Refining a minibinder against UPF0311 protein RHODOSMS8_03775

The target was UPF0311 protein RHODOSMS8_03775 from Alphaproteobacteria.

Target sequence: MSTLETEFLFEIDAELREPNLMIGAVPEGSRMIAHVEGGTFKGPRIKGTMPASGGDWVLARADGSIKIDVRAALTTDDGHNIYTYYGGRIVMTPEQMGALGDRAAAEALDPSTYYFRTNPLFEAAMDGPYAWLNHVVAVGIGRLTAKGVAYKVYALK

Starting binder sequence: MNRKEEVKAAVNLPPEELIPYLRRFLRRVRAGEEEDLSNEEIFFRVLGLILLAQKVKQDPSLSPEIKRELSYLIEELEKALNQLARENQQRAAQ

The predicted pose of the binder on its target:
């Protein structure tokens, strides 16, 4: 049986601005913009912070799924900026959706009861120590937190 | 009723009970009777109820009358969602 092999890259804790920017019901579903206010990330090969530069152009669709559409930045502790962008899906019940406007309540949801997956890609300066990220396709396993969201991010091998 | 449990309380209602539940909820939201909840908290509750109504409407055994009423209520909930978004933008600009 073949399986996917992964390497753990980092865990990230993203802090999202309060409140989110609500657009409302649009033809594609219900739109909201969740702006990044800060955050941290840490892993065996890379660590740092998130500048307040980016967000998720969130769409709640008619079938109960949330479409993730993120553009954001990472700044390493040794001073390198990295662009990251990704799509993804959150799938949760109507009850869980109804709880999300209170971040403490969202954090209290058991992450094993909802599906939160992303596909991060990265751009790092070619002459810097993180250029290897330019060749990575990753997956993120997300959870809702009191400050916003957190991910464990793994490189596909 | 506990405001954070409003969608949870609706999940198991049969369609004939869900419809009047949604009408009462809409009346309260439009009247501004959601004390101590932020507009974002109410927004997500409205969204949860829209999704619930959409799931219930997919049941092929429902009469056309019930499906039409659910469709109407989904549209009304979407209008409430848009008004909440408008009010949130006004507050955020301050």
């Amino acid at each position: 049986m073949s399986t996917l092999e992964t390497e753990f890259l980092f865990e990230i804790d993203a802090e999202l601005r309060e409140p989110n920017l609500m657009i409302g019901a649009v033809p594609e579903g219900s739109r909201m913009i969740a702006h990044v206010e800060g955050g941290t990330f840490k892993g065996p090969r890379i660590k740092g912070t998130m500048p307040a530069s980016g967000g998720d152009w969130v769409l709640a669709r008619a079938d109960g799924s949330i479409k993730i559409d993120v553009r954001a930045a990472l700044t390493t502790d040794d001073g390198h900026n990295i662009y990251t962008y990704y799509g993804g899906r959150i799938v949760m019940t109507p009850e869980q959706m109804g709880a999300l406007g209170d971040r403490a309540a969202a954090e209290a949801l058991d992450p094993s009861t909802y599906y939160f997956r992303t596909n991060p890609l990265f751009e790092a300066a070619m002459d810097g120590p993180y250029a290897w990220l330019n060749h990575v396709v990753a997956v993120g396993i997300g959870r809702l937190t009191a400050k916003g969201v957190a991910y464990k991010v793994y490189a596909l091998k | 009723m506990n405001r954070k449990e409003e969608v949870k309380a609706a999940v198991n209602l049969p369609p004939e009970e869900l419809i009047p539940y949604l009408r009462r909820f809409l009346r309260r939201v439009r009247a501004g009777e959601e004390e101590d909840l932020s507009n974002e908290e109410i927004f997500f509750r409205v969204l949860g109820l829209i999704l619930l109504a959409q799931k219930v409407k997919q049941d092929p055994s429902l009469s056309p009358e019930i499906k039409r009423e659910l469709s109407y209520l989904i549209e009304e909930l979407e209008k409430a969602l848009n008004q909440l978004a408008r009010e949130n933008q006004q507050r955020a600009a301050q």

All structures and binding outcomes described here were computed predictions, not measurements.

Round 1 introduced V7N, K8Y, F44Y and L52T. Relative to the starting design, the variant was predicted to bind far worse. The binder's Phe44, on helix 3, had rested against the target's Met32, Met97, Gly98, Leu100 and Gly101. Tyrosine gained a hydrogen bond to target Asn20 but let go of Met97 and Gly98, while the polar replacements at 7 and 52 withdrew from target Pro94. Lost nonpolar packing may have outweighed the new bond.

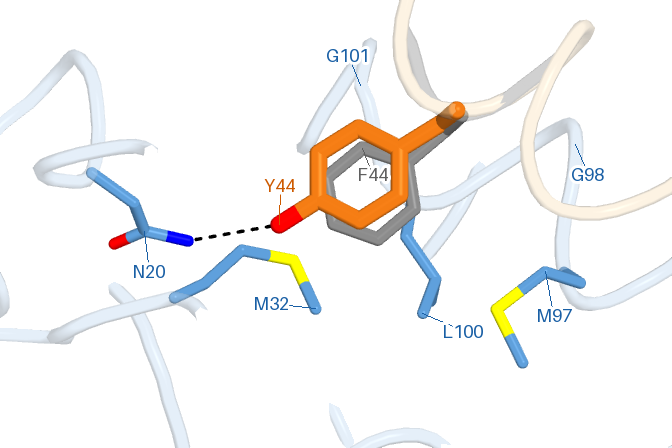
F44Y near target Asn20, Met32 and Met97, with the old side chain gray, the new one orange and target residues blue. Throughout, dashed lines are the polar contacts of just the one model drawn; the text follows the consensus of the predictions, so the two can differ.

Round 2 combined V7H, E41N, E78F and A85M, and predicted binding strength seemed about level with the running best. The binder's Asn41 removed a negative charge beside target Asp102 and hydrogen-bonded to the Gly101 backbone, but position 7 lost its hold on target Pro94 and Glu95. Gains and losses perhaps cancelled, and the starting design stayed.

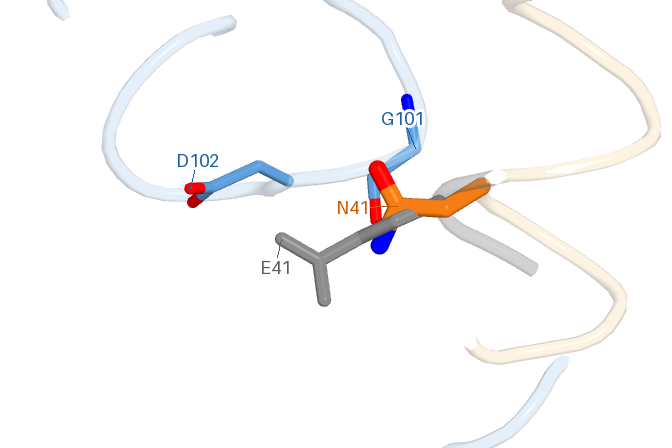
E41N beside target Gly101 and Asp102.

Round 3, with V11N, F44Y, K55M and N82M, was worth a look because it greatly impaired predicted binding. It replaced the binder's Phe44 together with Asn82, which had hydrogen-bonded to the backbone of target Ala25. The variant could not be placed reliably on the target, so no new contacts explained the loss.

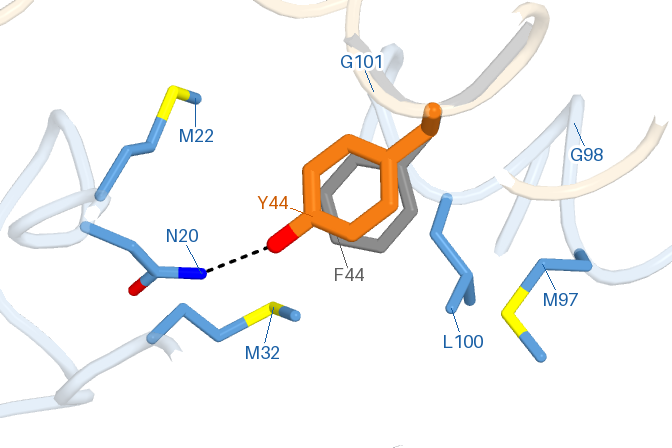
F44Y among target Met32, Met97 and Leu100.

Applied to the running best in round 4, F44R, K55E, E78D and L84I strongly disfavored modelled binding. No dependable bound arrangement emerged. Arginine at binder position 44 would have brought a charge into a largely nonpolar patch, one plausible cause.

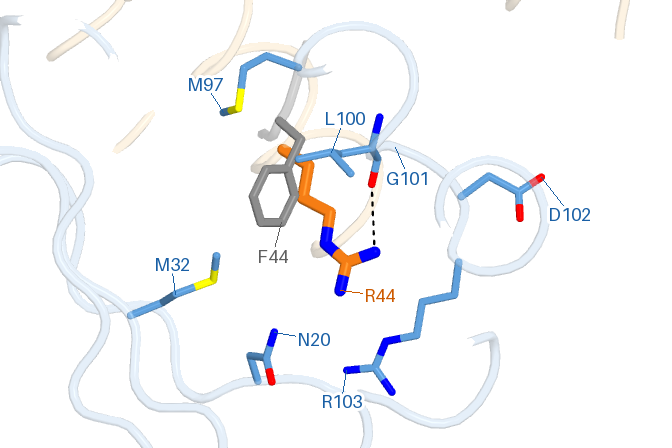
F44R with target Met32, Met97, Leu100 and Asp102.

Round 5 tried K8Y, E41L, K55W and E78V, which were expected to bind far worse than the running best. The binder's Leu41 removed the like-charge pairing with target Asp102, and its Tyr8 reached target Glu95. However, binder Val7 lost target Pro94 and Glu95, Val78 only grazed target Ala25, and Trp55 found no steady partner. Adding hydrophobic residues was evidently not enough.

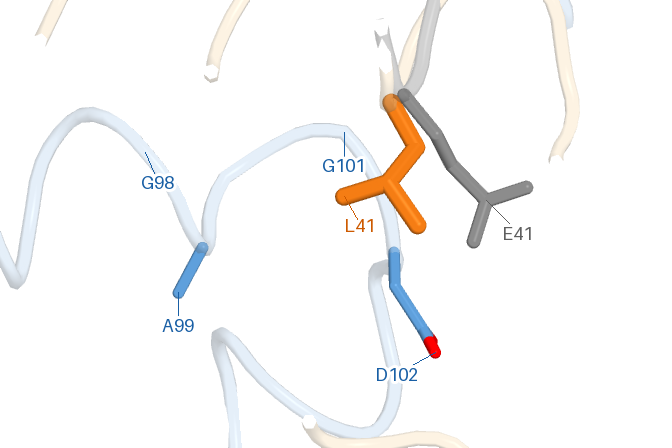
E41L near target Gly101 and Asp102.

Round 6 made the single substitution R45N, and computed binding strength seemed higher than for the running best. Both side chains merely brushed target Gly98, but elsewhere the binder's Lys4 formed a salt bridge with target Asp102. The benefit was probably indirect: removing a long, positive arginine may have let the lysine approach. R45N was carried forward.

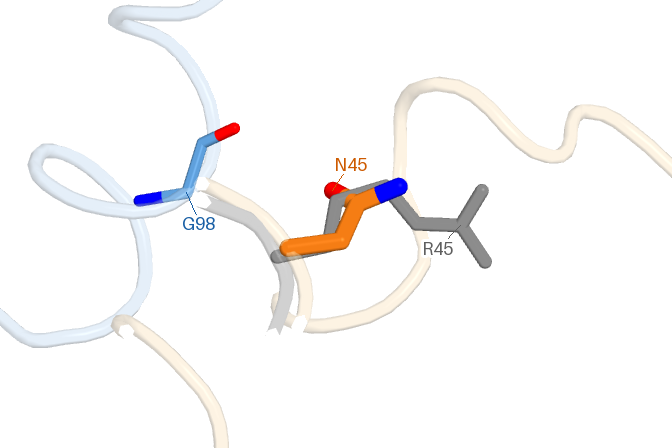
R45N beside target Gly98.

Round 7 brought K4F, F43E, A85F and N88Q, notable because they sharply weakened predicted binding. The binder's Phe43 had covered target Met22, Gly24 and Met32, whereas glutamate, a poor match for such a surface, kept only Met22. Binder position 88 lost its hydrogen bond to the target's Asn20 backbone. The Lys4 salt bridge also went, although binder Arg3 took over the pairing with target Asp102.

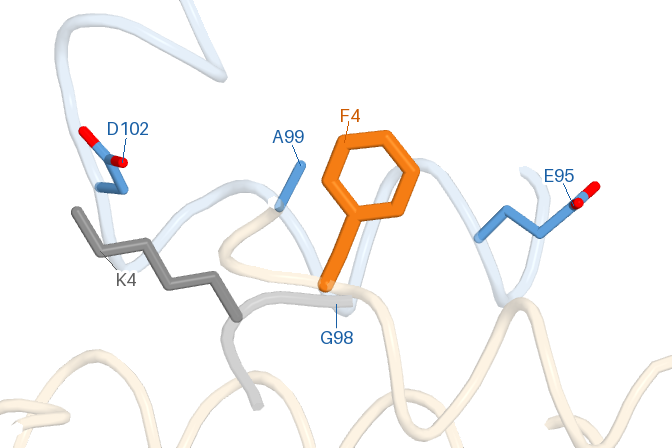
K4F near target Gly98, Ala99 and Asp102.

In round 8, applying K8R, F44N, L47A and L81Y heavily disfavored predicted binding and left the binder's placement uncertain. Its Leu47 had lain against target Ala60 and Met97, so shrinking both that residue and Phe44 probably stripped out much of the nonpolar center of the interface.

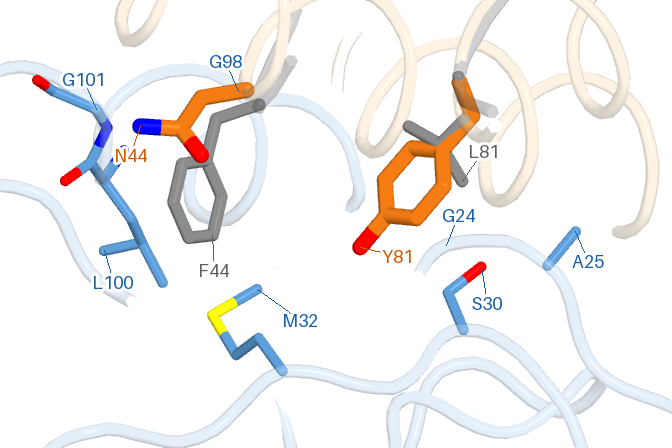
F44N and L81Y laid onto the earlier design's pose, near target Ala25, Met32 and Leu100.

Round 9 tested E41R, F43Y, F44I and L47M. Relative to the running best, the variant was predicted to bind far worse. Four target-facing residues of helix 3 changed at once, and without a trustworthy complex the damage could not be traced to any one.

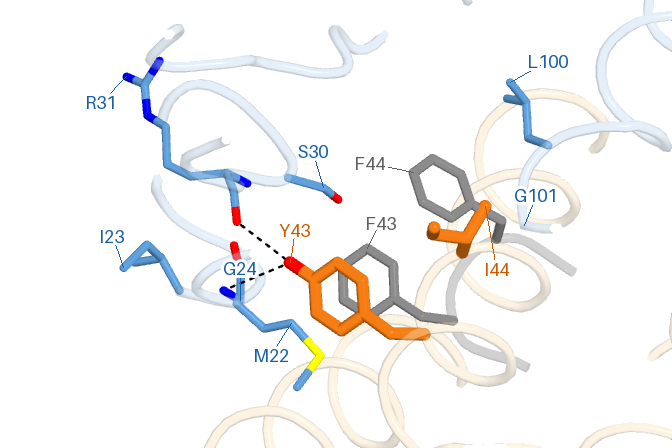
F43Y and F44I with target Met22, Gly24, Arg31 and Leu100.

For the round 10 variant, F44L, L51M, L52M and Q89V, modelled binding strength seemed far lower than for the running best. The binder's Met51 reached target Ala60, Ile66 and Leu100 but left Pro94, and its Leu44 lost target Met97 and Gly98. Leucine may have been too small to stand in for the aromatic ring.

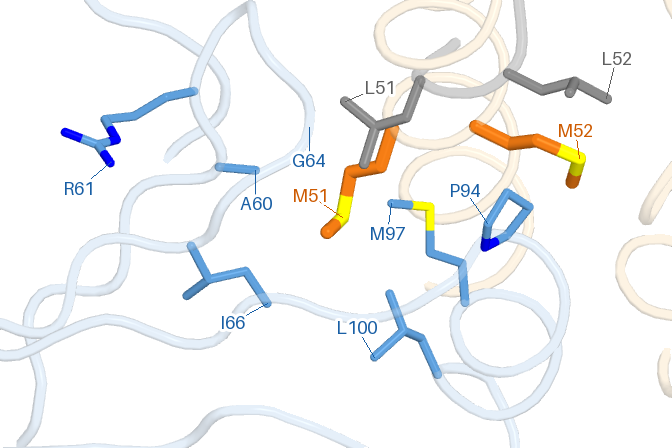
L51M and L52M near target Ala60, Ile66, Pro94 and Met97.

Round 11, with E40M, F43Y, L51M and L84V, was worth a look because it improved predicted binding. The binder's Tyr43 kept the ring's packing and added hydrogen bonds to target Ser30 and the backbone of Gly24 and Arg31, polar groups well suited to a hydroxyl. Binder Met40 gave up hydrogen bonds to target Asn20 but extended its packing to Pro19 and Gly101. Met51 added target Thr93, this time keeping Pro94, and Val84 made no lasting contact. All four were carried forward, though none could be credited alone. F43Y and L51M had each appeared in a losing variant, both times alongside a replacement of Phe44.

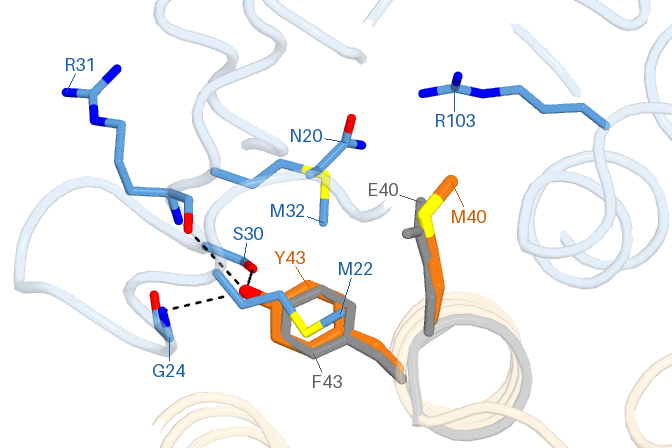
E40M and F43Y with target Asn20, Gly24, Ser30 and Arg31.

Applied to the running best in round 12, E5D, R24E, N39D and K55Q favored computed binding. The binder's Gln55 settled against target Pro94, where lysine had made no steady contact, while Asp39 eased away from target Met22. Positions 5 and 24 stayed off the interface. The binder also became more negative, but the contacts explained little of the gain. All four substitutions were kept.

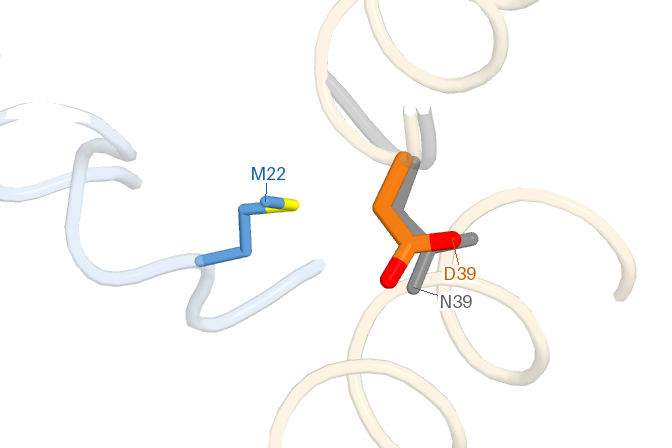
N39D beside target Met22.

Round 13 introduced E35A, Y43F, L47M and G48F, which were predicted to bind far worse than the running best. Without its hydroxyl, binder residue 43 lost the bonds to the target's Gly24 and Arg31 backbone. Positions 44 and 47 both lost target Met97, and Val7 lost target Pro94 and Glu95. The bulky Phe48, now against target Pro94, may have wedged the surfaces apart.

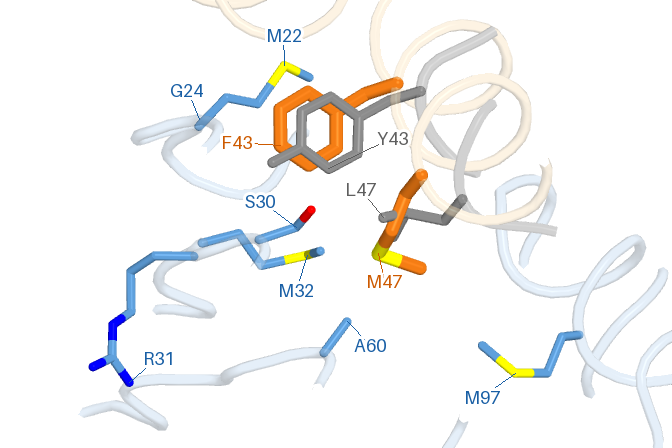
Y43F and L47M near target Gly24, Arg31, Ala60 and Met97.

With V11L, L47Y, L52I and Q55N in round 14, expected binding strength seemed lower than for the running best. The binder's shorter Asn55 no longer reached target Pro94. Yet its Tyr47 retained the old packing and hydrogen-bonded to the backbone of target Arg61, so the contacts did not clearly account for the decline.

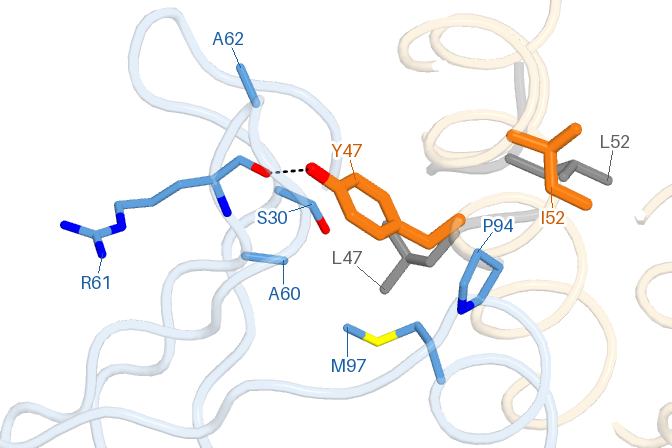
L47Y and L52I with target Ser30, Arg61 and Pro94.

Round 15 combined M40Q, F44Y, M51F and E78L, of interest because they impaired predicted binding. The binder's Phe51 lost target Thr93 and Met97, suggesting that a rigid ring fitted less well than flexible methionine. Gln40 hydrogen-bonded to the target's Asn20 backbone. Tyr44 kept the existing contacts, but its hydroxyl gained no partner, a possible cost in nonpolar surroundings.

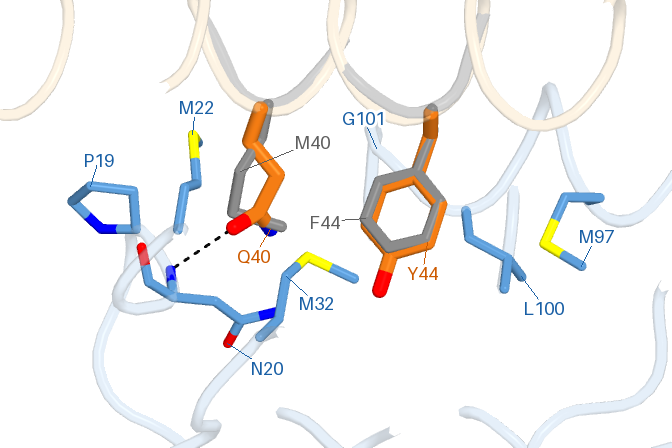
F44Y and M40Q near target Pro19, Asn20, Met32 and Met97.

The overall best was the round 12 design, carrying E5D, R24E, N39D, E40M, F43Y, R45N, L51M, K55Q and L84V. It was predicted to bind far better than the start, with a confidently modelled interface.

Final binder sequence: MNRKDEVKAAVNLPPEELIPYLREFLRRVRAGEEEDLSDMEIYFNVLGLIMLAQQVKQDPSLSPEIKRELSYLIEELEKALNQVARENQQRAAQ

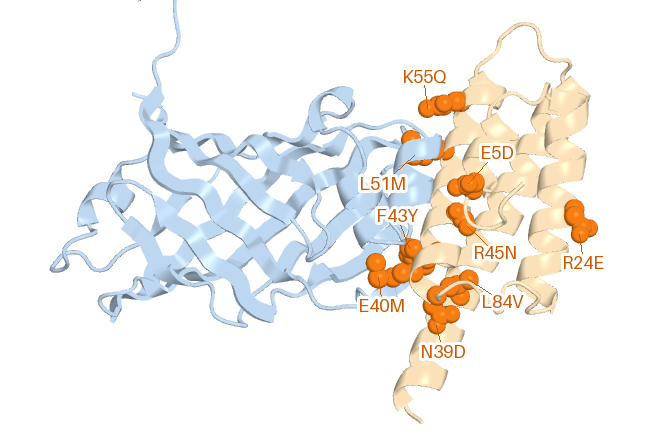
The whole final complex, with the target pale blue, the binder pale orange and side chains that differ from the start as orange spheres.

The predictions favored a largely nonpolar face on binder helix 3. At its center were Phe44 against target Met32, Met97, Leu100 and Gly101, and Leu47 against target Ala60 and Met97. Every variant that replaced either fared worse, though always with other substitutions present. Around them, the favored set included tyrosine at 43 to bond with the target's Gly24 and Arg31 backbone, flexible methionines at 40 and 51, and glutamine at 55. Asparagine over arginine at 45 was the only gain tested alone. The binder's Val7 and Leu52 helped cover target Pro94, while helix 4 lay along target Met22 to Ala25, with binder Asn82 supplying a hydrogen bond.

The predictions generally went against variants that put charge at 43 or 44, placed bulky rings at 47, 48 or 51, or loosened packing on target Pro94 and Met97. New hydrogen bonds accompanied a predicted gain only when that nonpolar center stayed intact.